Designing a minibinder for a DUF6314 protein

An arginine on a strand, with aromatic side chains nearby, marks the binding site on the DUF6314 domain-containing protein of Alteromonas halophila. The binder has 75 residues. All structures and binding effects described here are computed, and none has been measured.

Target sequence: MTSAAGESSNKVKPELADFAGKWRLMRKIVQHNGDVFEFAGDAAFCWREGLLIYKETGLVTAPNGTKMDAERSYLWRRGADSKIDVFFDDNRFFHSFSRHQPVAHHHCGDDHYRVNYTFDTWPVWQSIWKVDGPRKDYKMTSHYYPV

Starting binder: MKMRVYDKDDRLVADVEYDPRTGKISIRAYDHASGKVIDAEADSSDGSVSLSSGDFSVTARLDFLDPDTLLVTLS

Modelled complex:
């Protein structure tokens, strides 16, 4: 039995509902060769029948100054054992994480995607994706700021 | 999935479509100097695709933020 007196008051661990709303999203994507792509945009989690629809939109700037509009969507829902389950927008499973050990991974062919979420400074939070594969080797750090 | 690519002067240089179900990637590149348009197709397993027509040549590098989300870098 861990000491209960002080430790529960020092941790912020968001529930699914705490993600709902709008966020400013800033992201850096660092390739193996040191190239840095920067993203600036917005994310939103909107309720639909007990799940959150996640959508992000923004602009990626490549090192040579070229720019790409970018968007992506996910479905976040409550999973077993207080986990959060994340799906692509067509309901294919992507990954699942617990608020207490917010690490997950996903395999796609020969590529391995690993995520670490950090909630220690909630409501500011971050995700770090590391992607390794035959032609992929990058780290993507995303910071979310409540709006 | 659709994406637009712009050069540093904010001119449209490509339109990209990606179908994660089939893995098909379609790229339409625009050469603003000549007005020429080049179409190319690639697969999600490719790391790059070269597009050329006459004196216009460009290489598209294909990166993925997740299995369904494509980034295209032209060089």
């Amino acid at each position: 039995m861990t000491s209960a007196a002080g430790e529960s008051s020092n941790k912020v661990k968001p529930e699914l509902a705490d993600f709902a709303g709008k966020w400013r999203l800033m992201r850096k994507i660092v390739q193996h060769n040191g190239d840095v792509f920067e993203f600036a945009g917005d994310a939103a989690f909107c309720w639909r029948e007990g799940l959150l629809i996640y959508k992000e939109t923004g602009l990626v700037t490549a090192p040579n100054g070229t720019k790409m509009d970018a968007e992506r969507s996910y479905l976040w829902r409550r999973g077993a054992d207080s986990k959060i389950d994340v799906f692509f927008d067509d309901n294919r499973f992507f990954h699942s994480f617990s608020r207490h050990q917010p690490v997950a991974h996903h395999h796609c062919g020969d590529d391995h995607y690993r995520v670490n979420y950090t909630f220690d400074t909630w409501p500011v939070w971050q995700s770090i994706w590391k992607v390794d594969g035959p032609r992929k080797d990058y780290k993507m750090t995303s910071h979310y700021y409540p709006v | 999935m659709k994406m637009r690519v712009y050069d540093k002067d904010d001119r449209l240089v490509a339109d990209v479509e990606y179908d994660p179900r089939t893995g098909k990637i379609s790229i339409r590149a625009y050469d603003h100097a000549s007005g020429k348009v080049i179409d190319a197709e690639a697969d999600s397993s490719d790391g790059s695709v070269s597009l050329s027509s006459g004196d216009f040549s460009v290489t598209a590098r294909l990166d993925f933020l997740d299995p369904d989300t494509l980034l295209v870098t032209l060089s």

That arginine is the target's Arg72, and it forms a salt bridge with binder Asp66 in the turn between strands 6 and 7. The binder's first strand pairs with the target's backbone at Lys67 and Asp69. Each variant mutates the best design so far, initially the starting binder, and is compared with it.

Does T69E weaken or strengthen the predicted association with the target? It weakens it greatly. Binder Thr69, on strand 7, rests against target Arg72. Glutamate might seem a natural partner, but the variant finds no reliable binding position. Perhaps a longer, charged side chain crowds an arginine already paired with binder Asp66.

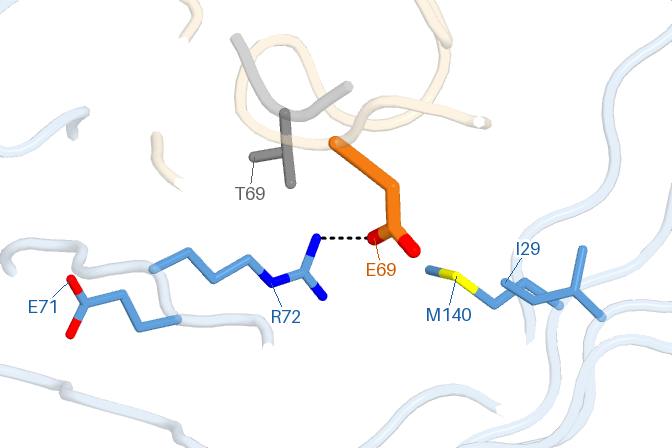
T69E near target Ile29, Glu71, Arg72 and Met140, with the old side chain gray, the new one orange and target residues blue. Throughout, dashed lines are the polar contacts of just the one model drawn; the text follows the consensus of the predictions, so the two can differ.

Does D68I+T69Y make the binder stick better? No, predicted binding is much worse. In the binder's turn, Asp68 lies against target Phe88 and pairs with Arg92, whereas isoleucine only grazes target Met68. Binder Tyr69 meets target Phe37 instead of Arg72. The whole binder shifts, gaining bonds through its Tyr6 and Asp63 but losing the salt bridge from its Arg61 to target Asp35. Lost charge and added bulk could both contribute.

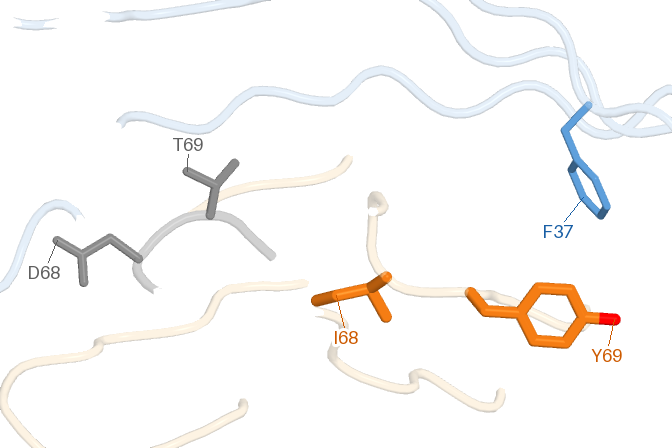
D68I+T69Y with target Phe37, the old binder laid onto the new pose.

How does M1F+D10L+L74G rate as a change to binding? It is most likely very harmful, and no convincing complex is modelled. Binder Met1 hardly reaches target Glu71, but loop residue Asp10 has a salt bridge to target Lys67 that leucine cannot make. Binder Leu74 bonds to target Asn64 through its backbone, and glycine may loosen that strand. The effects cannot be separated.

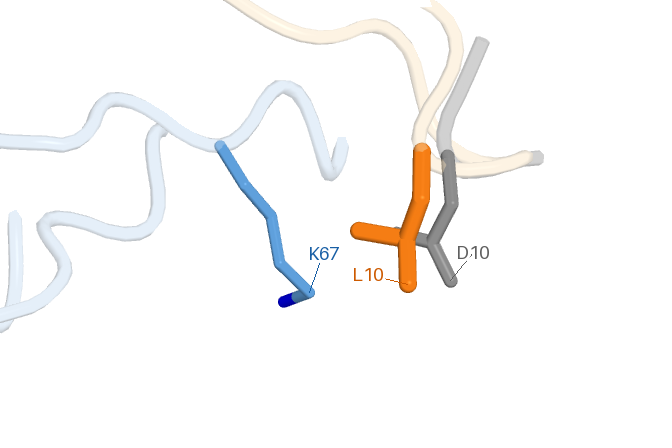
D10L beside target Lys67.

Does M3I+S45E+R61K gain or lose affinity? It is predicted to lose affinity. On the binder's first strand, Ile3 keeps methionine's contact with target Met68. However, binder Glu45 loses serine's backbone hydrogen bond to target Arg135, and binder Lys61 loses arginine's salt bridge to target Asp35. These losses probably outweigh some new packing elsewhere. Keeping a positive charge does not guarantee keeping a salt bridge.

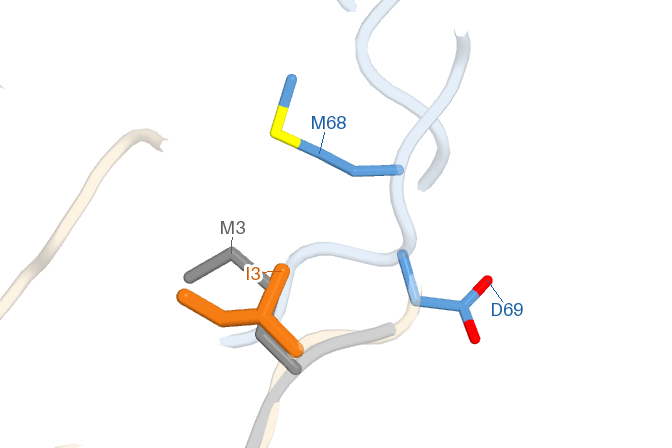
M3I beside target Met68 and Asp69.

In what direction, if any, would F64S move binding? Sharply downward, the prediction says. Binder Phe64, on strand 6, leans on target Lys136 and makes a backbone hydrogen bond to Tyr138. With serine, the binder has no dependable placement. Serine could in principle make the same backbone bond, so the missing ring is the likelier cause.

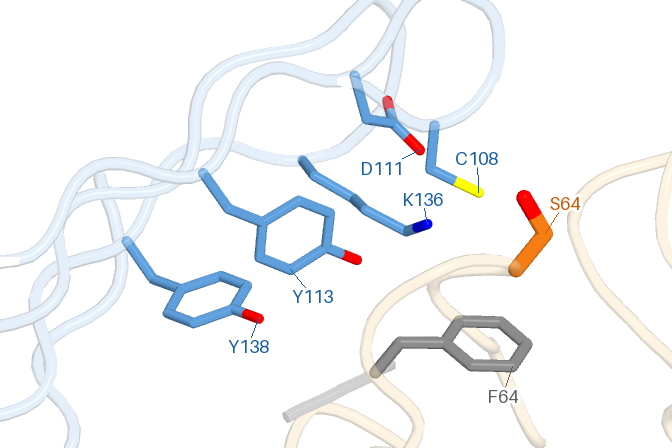
F64S laid onto the earlier pose, with target Cys108, Asp111, Tyr113, Lys136 and Tyr138.

Is the association weaker or stronger with L65A+D66E+L74E? It is computed to be far weaker, with no trustworthy pose. On strand 6, binder Leu65 touches target Ile29 and Met140, while binder Asp66 bonds to target Arg72 and Tyr74. Alanine removes hydrophobic bulk, and glutamate at 66 may overreach those partners. L74E adds charge where the binder's backbone meets target Asn64. Any of these could be responsible.

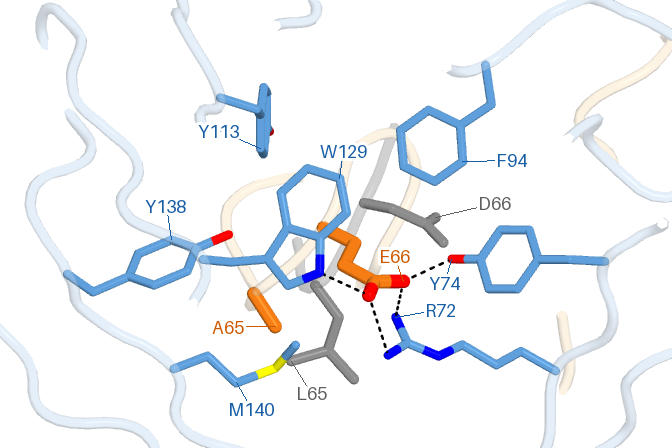
L65A and D66E among target Arg72, Tyr74, Phe94, Tyr113, Trp129, Tyr138 and Met140.

Would S45D help the binder hold on? No, predicted binding stays roughly where it was. This binder loop residue makes a backbone hydrogen bond to target Arg135 as either serine or aspartate. The new charge forms no salt bridge, so it seems to add little.

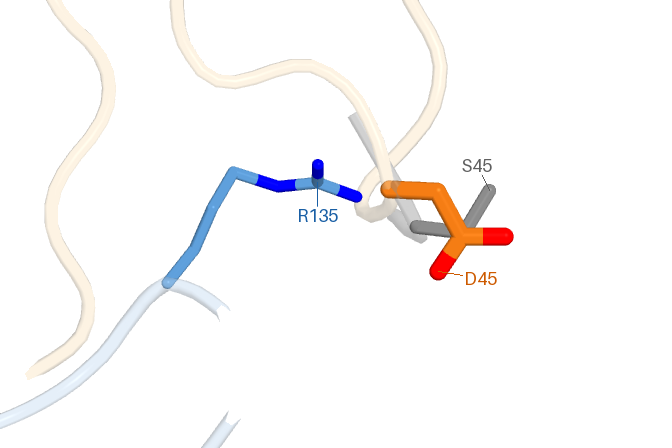
S45D beside target Arg135.

How should Y6F be rated for binding? Neutral, most likely. Both rings on the binder's first strand lie against target Lys67, and the backbone pairing with that residue persists. The tyrosine hydroxyl appears dispensable in this design.

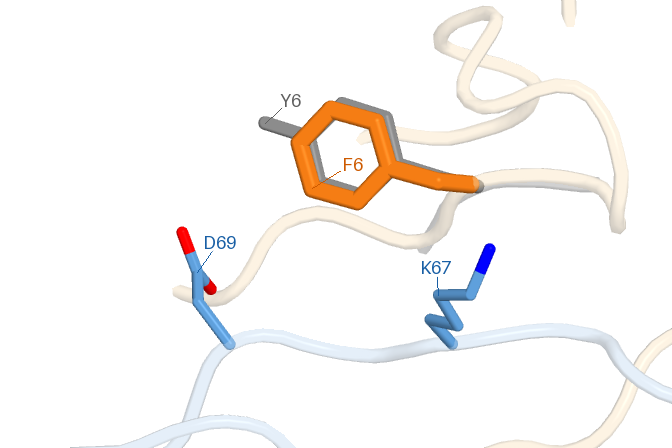
Y6F beside target Lys67 and Asp69.

Is affinity gained or lost with D68R? A great deal is lost in the prediction, and the binder's placement becomes uncertain. Binder Asp68 sits against target Phe88 and pairs with Arg92. Arginine would bring a long, positive side chain up to another positive one, plausibly turning attraction into repulsion.

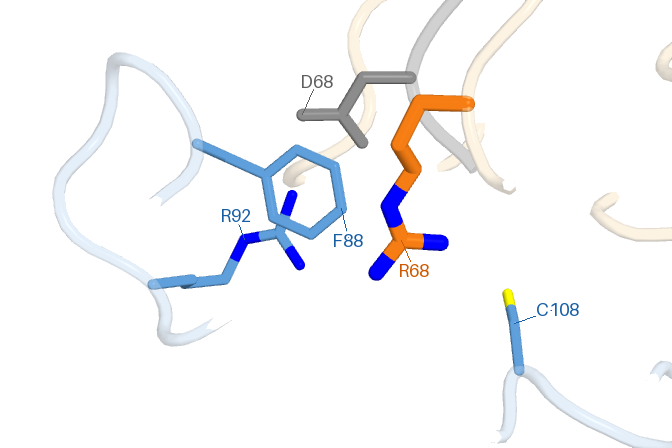
D68R near target Phe88, Arg92 and Cys108.

Which way, if any, does R4M+K8H move binding? Downward, by prediction. Binder Met4 keeps the backbone pairing with target Asp69 but loses arginine's salt bridge and packing there. In the following binder loop, Lys8 rests on target Gly65, whereas histidine only brushes Gly65 and Lys67. The lost salt bridge is a reasonable suspect, though it is not isolated.

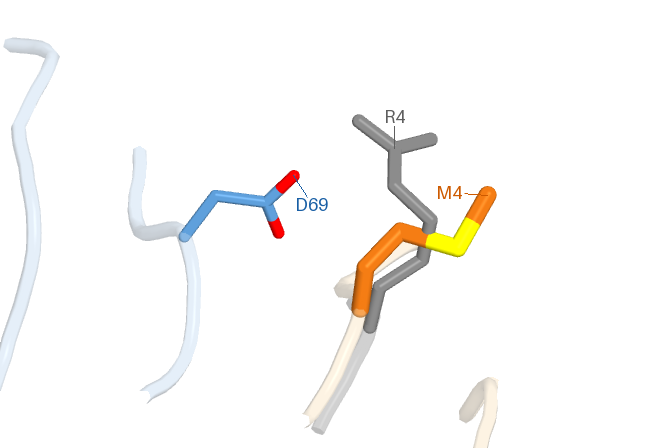
R4M beside target Asp69.

Does G47E weaken or strengthen the association? It strengthens it in the model. Binder Gly47, in a loop, scarcely reaches target Arg135, while glutamate supplies a side chain that lies against it. Opposite charges may help, although no salt bridge appears. This variant becomes the best design so far.

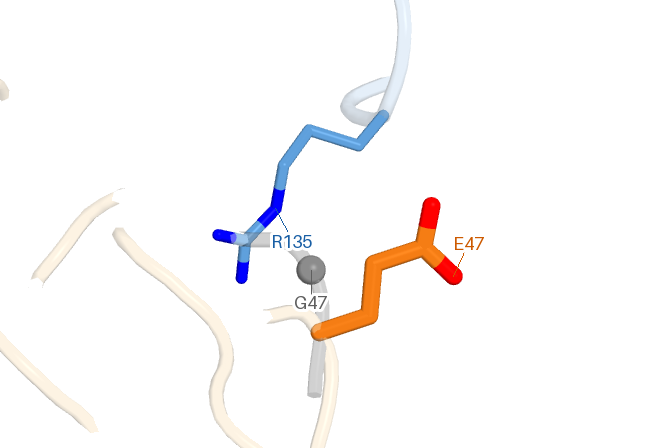
G47E beside target Arg135.

Does Y6W+T69E+L71I improve the binder's grip? No, predicted binding is much worse, and no credible complex forms. The mutations enlarge the ring beside target Lys67, put charge beside target Arg72, and reshape the strand 7 leucine that touches target Val60 and Met68. T69E was very damaging alone and could explain this result, so little can be inferred about the other two.

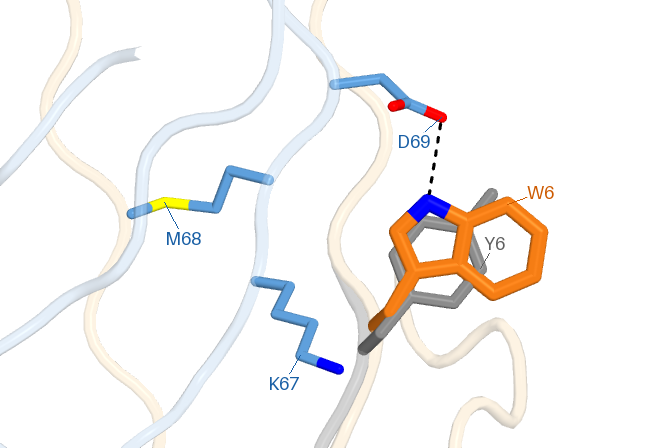
Y6W near target Lys67, Met68 and Asp69.

How does M3E+S45N rate as a modification? Beneficial to binding, most likely. Binder Met3 by now only skims target Met68 and Asp69. Glutamate lies along the target strand from Met68 to Glu71, despite the nearby negative charges of Asp69 and Glu71. Binder Asn45 keeps the backbone bond to target Arg135 and adds hydrogen bonding and packing there. Binder Val5 and Val16 also reach target Met68. Either mutation could drive the gain, and both are carried forward.

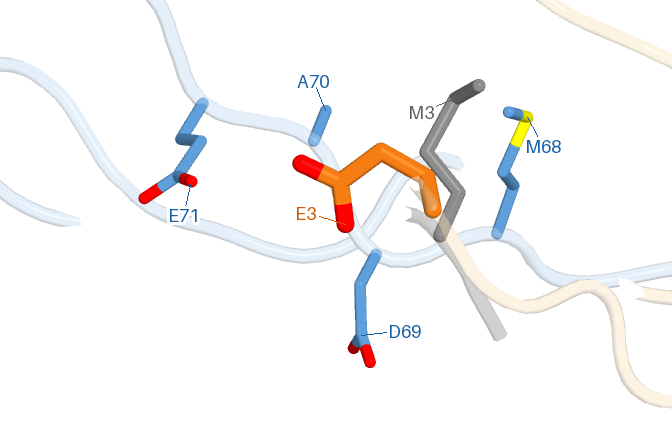
M3E along target Met68, Asp69, Ala70 and Glu71.

Does Y6W+N45D+D63I gain or lose affinity? It gains predicted affinity. On strand 6, binder Asp63 gives up a hydrogen bond to target Gln31, and isoleucine nestles against Gln31, Phe37 and Tyr138, a largely aromatic patch that should suit it. Binder Trp6 keeps the contacts with target Lys67 but loses tyrosine's recently formed ones with Asp69. Binder Asp45 only grazes target Arg135 and Lys136.

Elsewhere, binder Ser44 and Leu65 gain backbone bonds to target Lys136 and Arg72 respectively, and binder Glu3 moves clear of the target's acids. The isoleucine is an appealing explanation, but it is not tested alone. All three mutations join the best design so far.

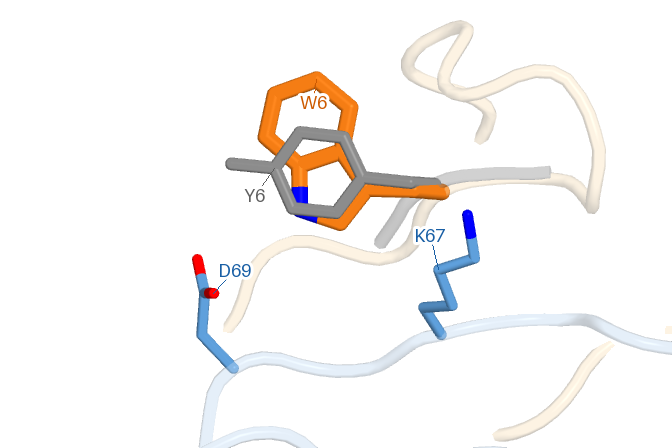
Y6W beside target Lys67 and Asp69.

Where would D66S+D68Q take binding? Far downward, as modelled. Binder Ser66 still touches target Phe94 but loses aspartate's bonds to Arg72 and Tyr74. Binder Gln68 stays against target Phe88 and replaces a like-charge encounter with Asp90 by a hydrogen bond, yet loses the salt bridge to Arg92. That relief seems too little to repay neutralizing the turn.

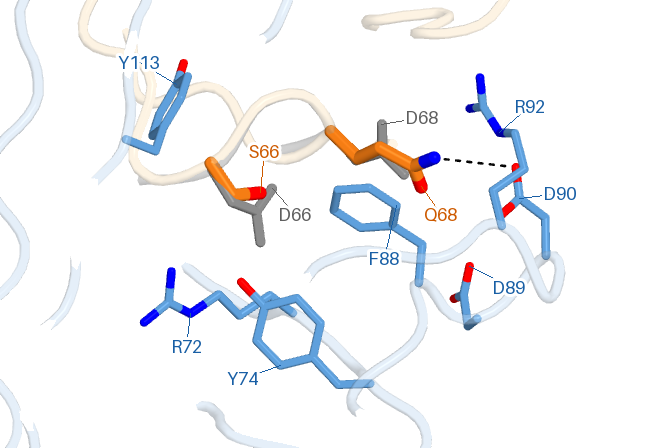
D66S+D68Q among target Arg72, Tyr74, Phe88, Asp89, Asp90, Arg92 and Tyr113.

Does R21Y+E47M+L65F loosen or tighten the association? It is predicted to loosen it greatly. Binder loop residue 21 goes from grazing target Asp90 to hydrogen bonding with it. Binder Met47 still lies on target Arg135, without glutamate's charge. Binder Phe65 keeps leucine's contacts with target Arg72 and Met140 and also reaches Arg27, Ile29, Phe39 and Val60. Meanwhile, binder Arg4 loses its backbone pairing with target Asp69. The larger ring may wedge the binder out of place, though the added contacts do not themselves explain the result.

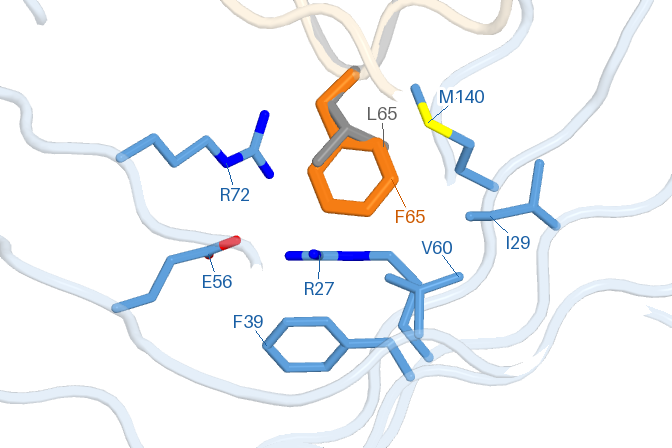
L65F among target Arg27, Ile29, Phe39, Glu56, Val60, Arg72 and Met140.

Would E3M+F64P make the binder stick better? No, computed binding is far worse. Binder Met3 makes only glancing contact with target Met68, where glutamate sits snugly. Binder Pro64 still touches target Lys136 but loses the backbone bond to Tyr138. Although binder Leu65 picks up a bond to that tyrosine, binder Ile63 loses contact with it, and binder Ser44 releases target Lys136. Proline probably distorts strand 6, but its effect is not isolated.

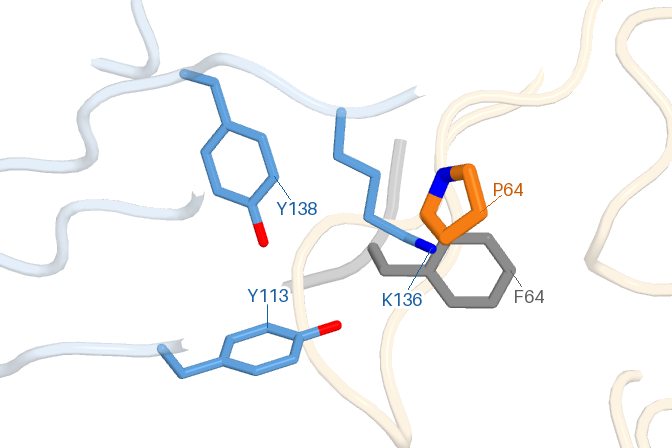
F64P near target Tyr113, Lys136 and Tyr138.

What is the verdict on W6Y+E47R for binding? Harmful, most likely. Binder Tyr6 keeps tryptophan's contacts with target Lys67. Binder Arg47 still lies against target Arg135 and adds a hydrogen bond to the backbone of Pro134, but it puts two positive charges together. That reversal is the more plausible cause, although the smaller ring may contribute.

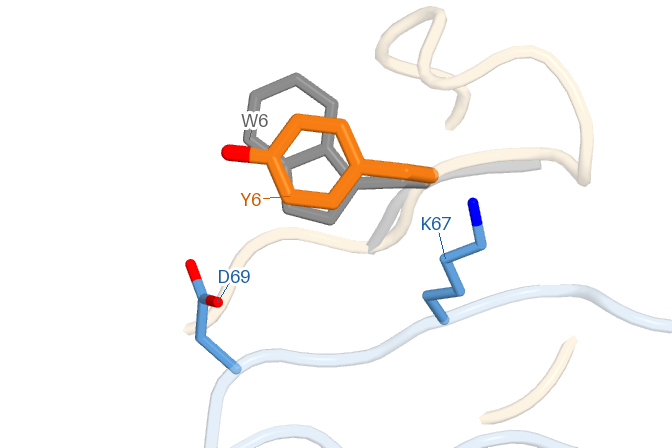
W6Y beside target Lys67 and Asp69.

Does T22S gain or lose affinity? Neither; predicted affinity is essentially unchanged. This binder loop position has no lasting target contact as threonine or serine. Binder Asp45 regains a backbone bond to target Arg135 without evident benefit, and the mutation is not kept.

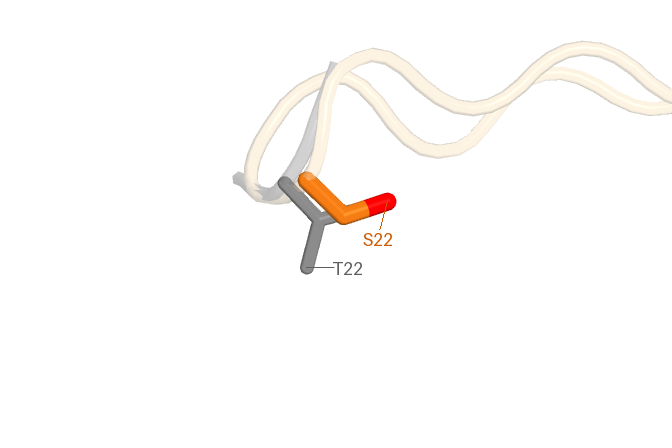
T22S, with no target residue close enough to be drawn.

The best design overall is the one produced by Y6W+N45D+D63I. Relative to the start it carries M3E+Y6W+S45D+G47E+D63I, and it is predicted to bind far better, with a confidently modelled interface.

Final binder: MKERVWDKDDRLVADVEYDPRTGKISIRAYDHASGKVIDAEADSDDESVSLSSGDFSVTARLIFLDPDTLLVTLS

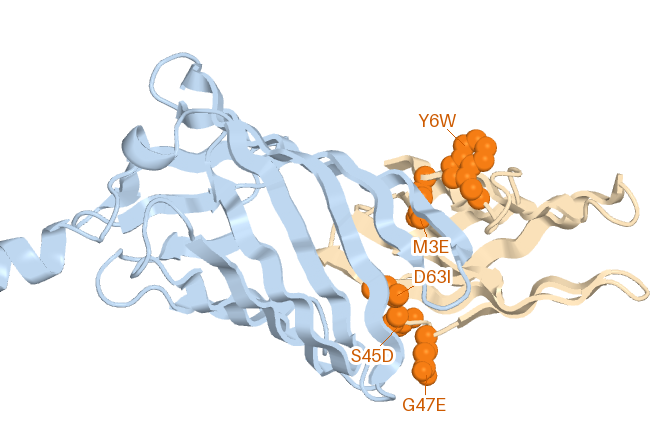
The final complex, with the target pale blue, the binder pale orange and side chains that differ from the start as orange spheres.

The predictions favor keeping the binder's strands 6 and 7 and their turn closely fitted to the target. They favor aspartates at binder positions 66 and 68, facing target Arg72 and Arg92, with binder Pro67 among target Phe88, Phe94, Cys108 and Tyr113. Nearby, the favored binder has phenylalanine at 64 against target Lys136, leucine at 65 against target Met140, and small, neutral threonine at 69. Its Ile63 covers target Phe37 and Tyr138, and its Arg61 pairs with target Asp35, though the evidence for both comes from combined mutations.

Along the first strand, the predictions favor intact backbone pairing, an aromatic residue at binder position 6, and the salt bridges from binder Arg4 and Asp10 to target Asp69 and Lys67. Binder Glu3 rests on target Met68, with its individual contribution unresolved. Near target Arg135, glutamate is favored at binder position 47, while 45 accommodates serine, asparagine or aspartate. The changes to avoid, on these predictions, are neutralizing or reversing the turn's charges, removing the ring at 64, placing glutamate at 69 and, less certainly, resizing Leu65 or making position 47 positive.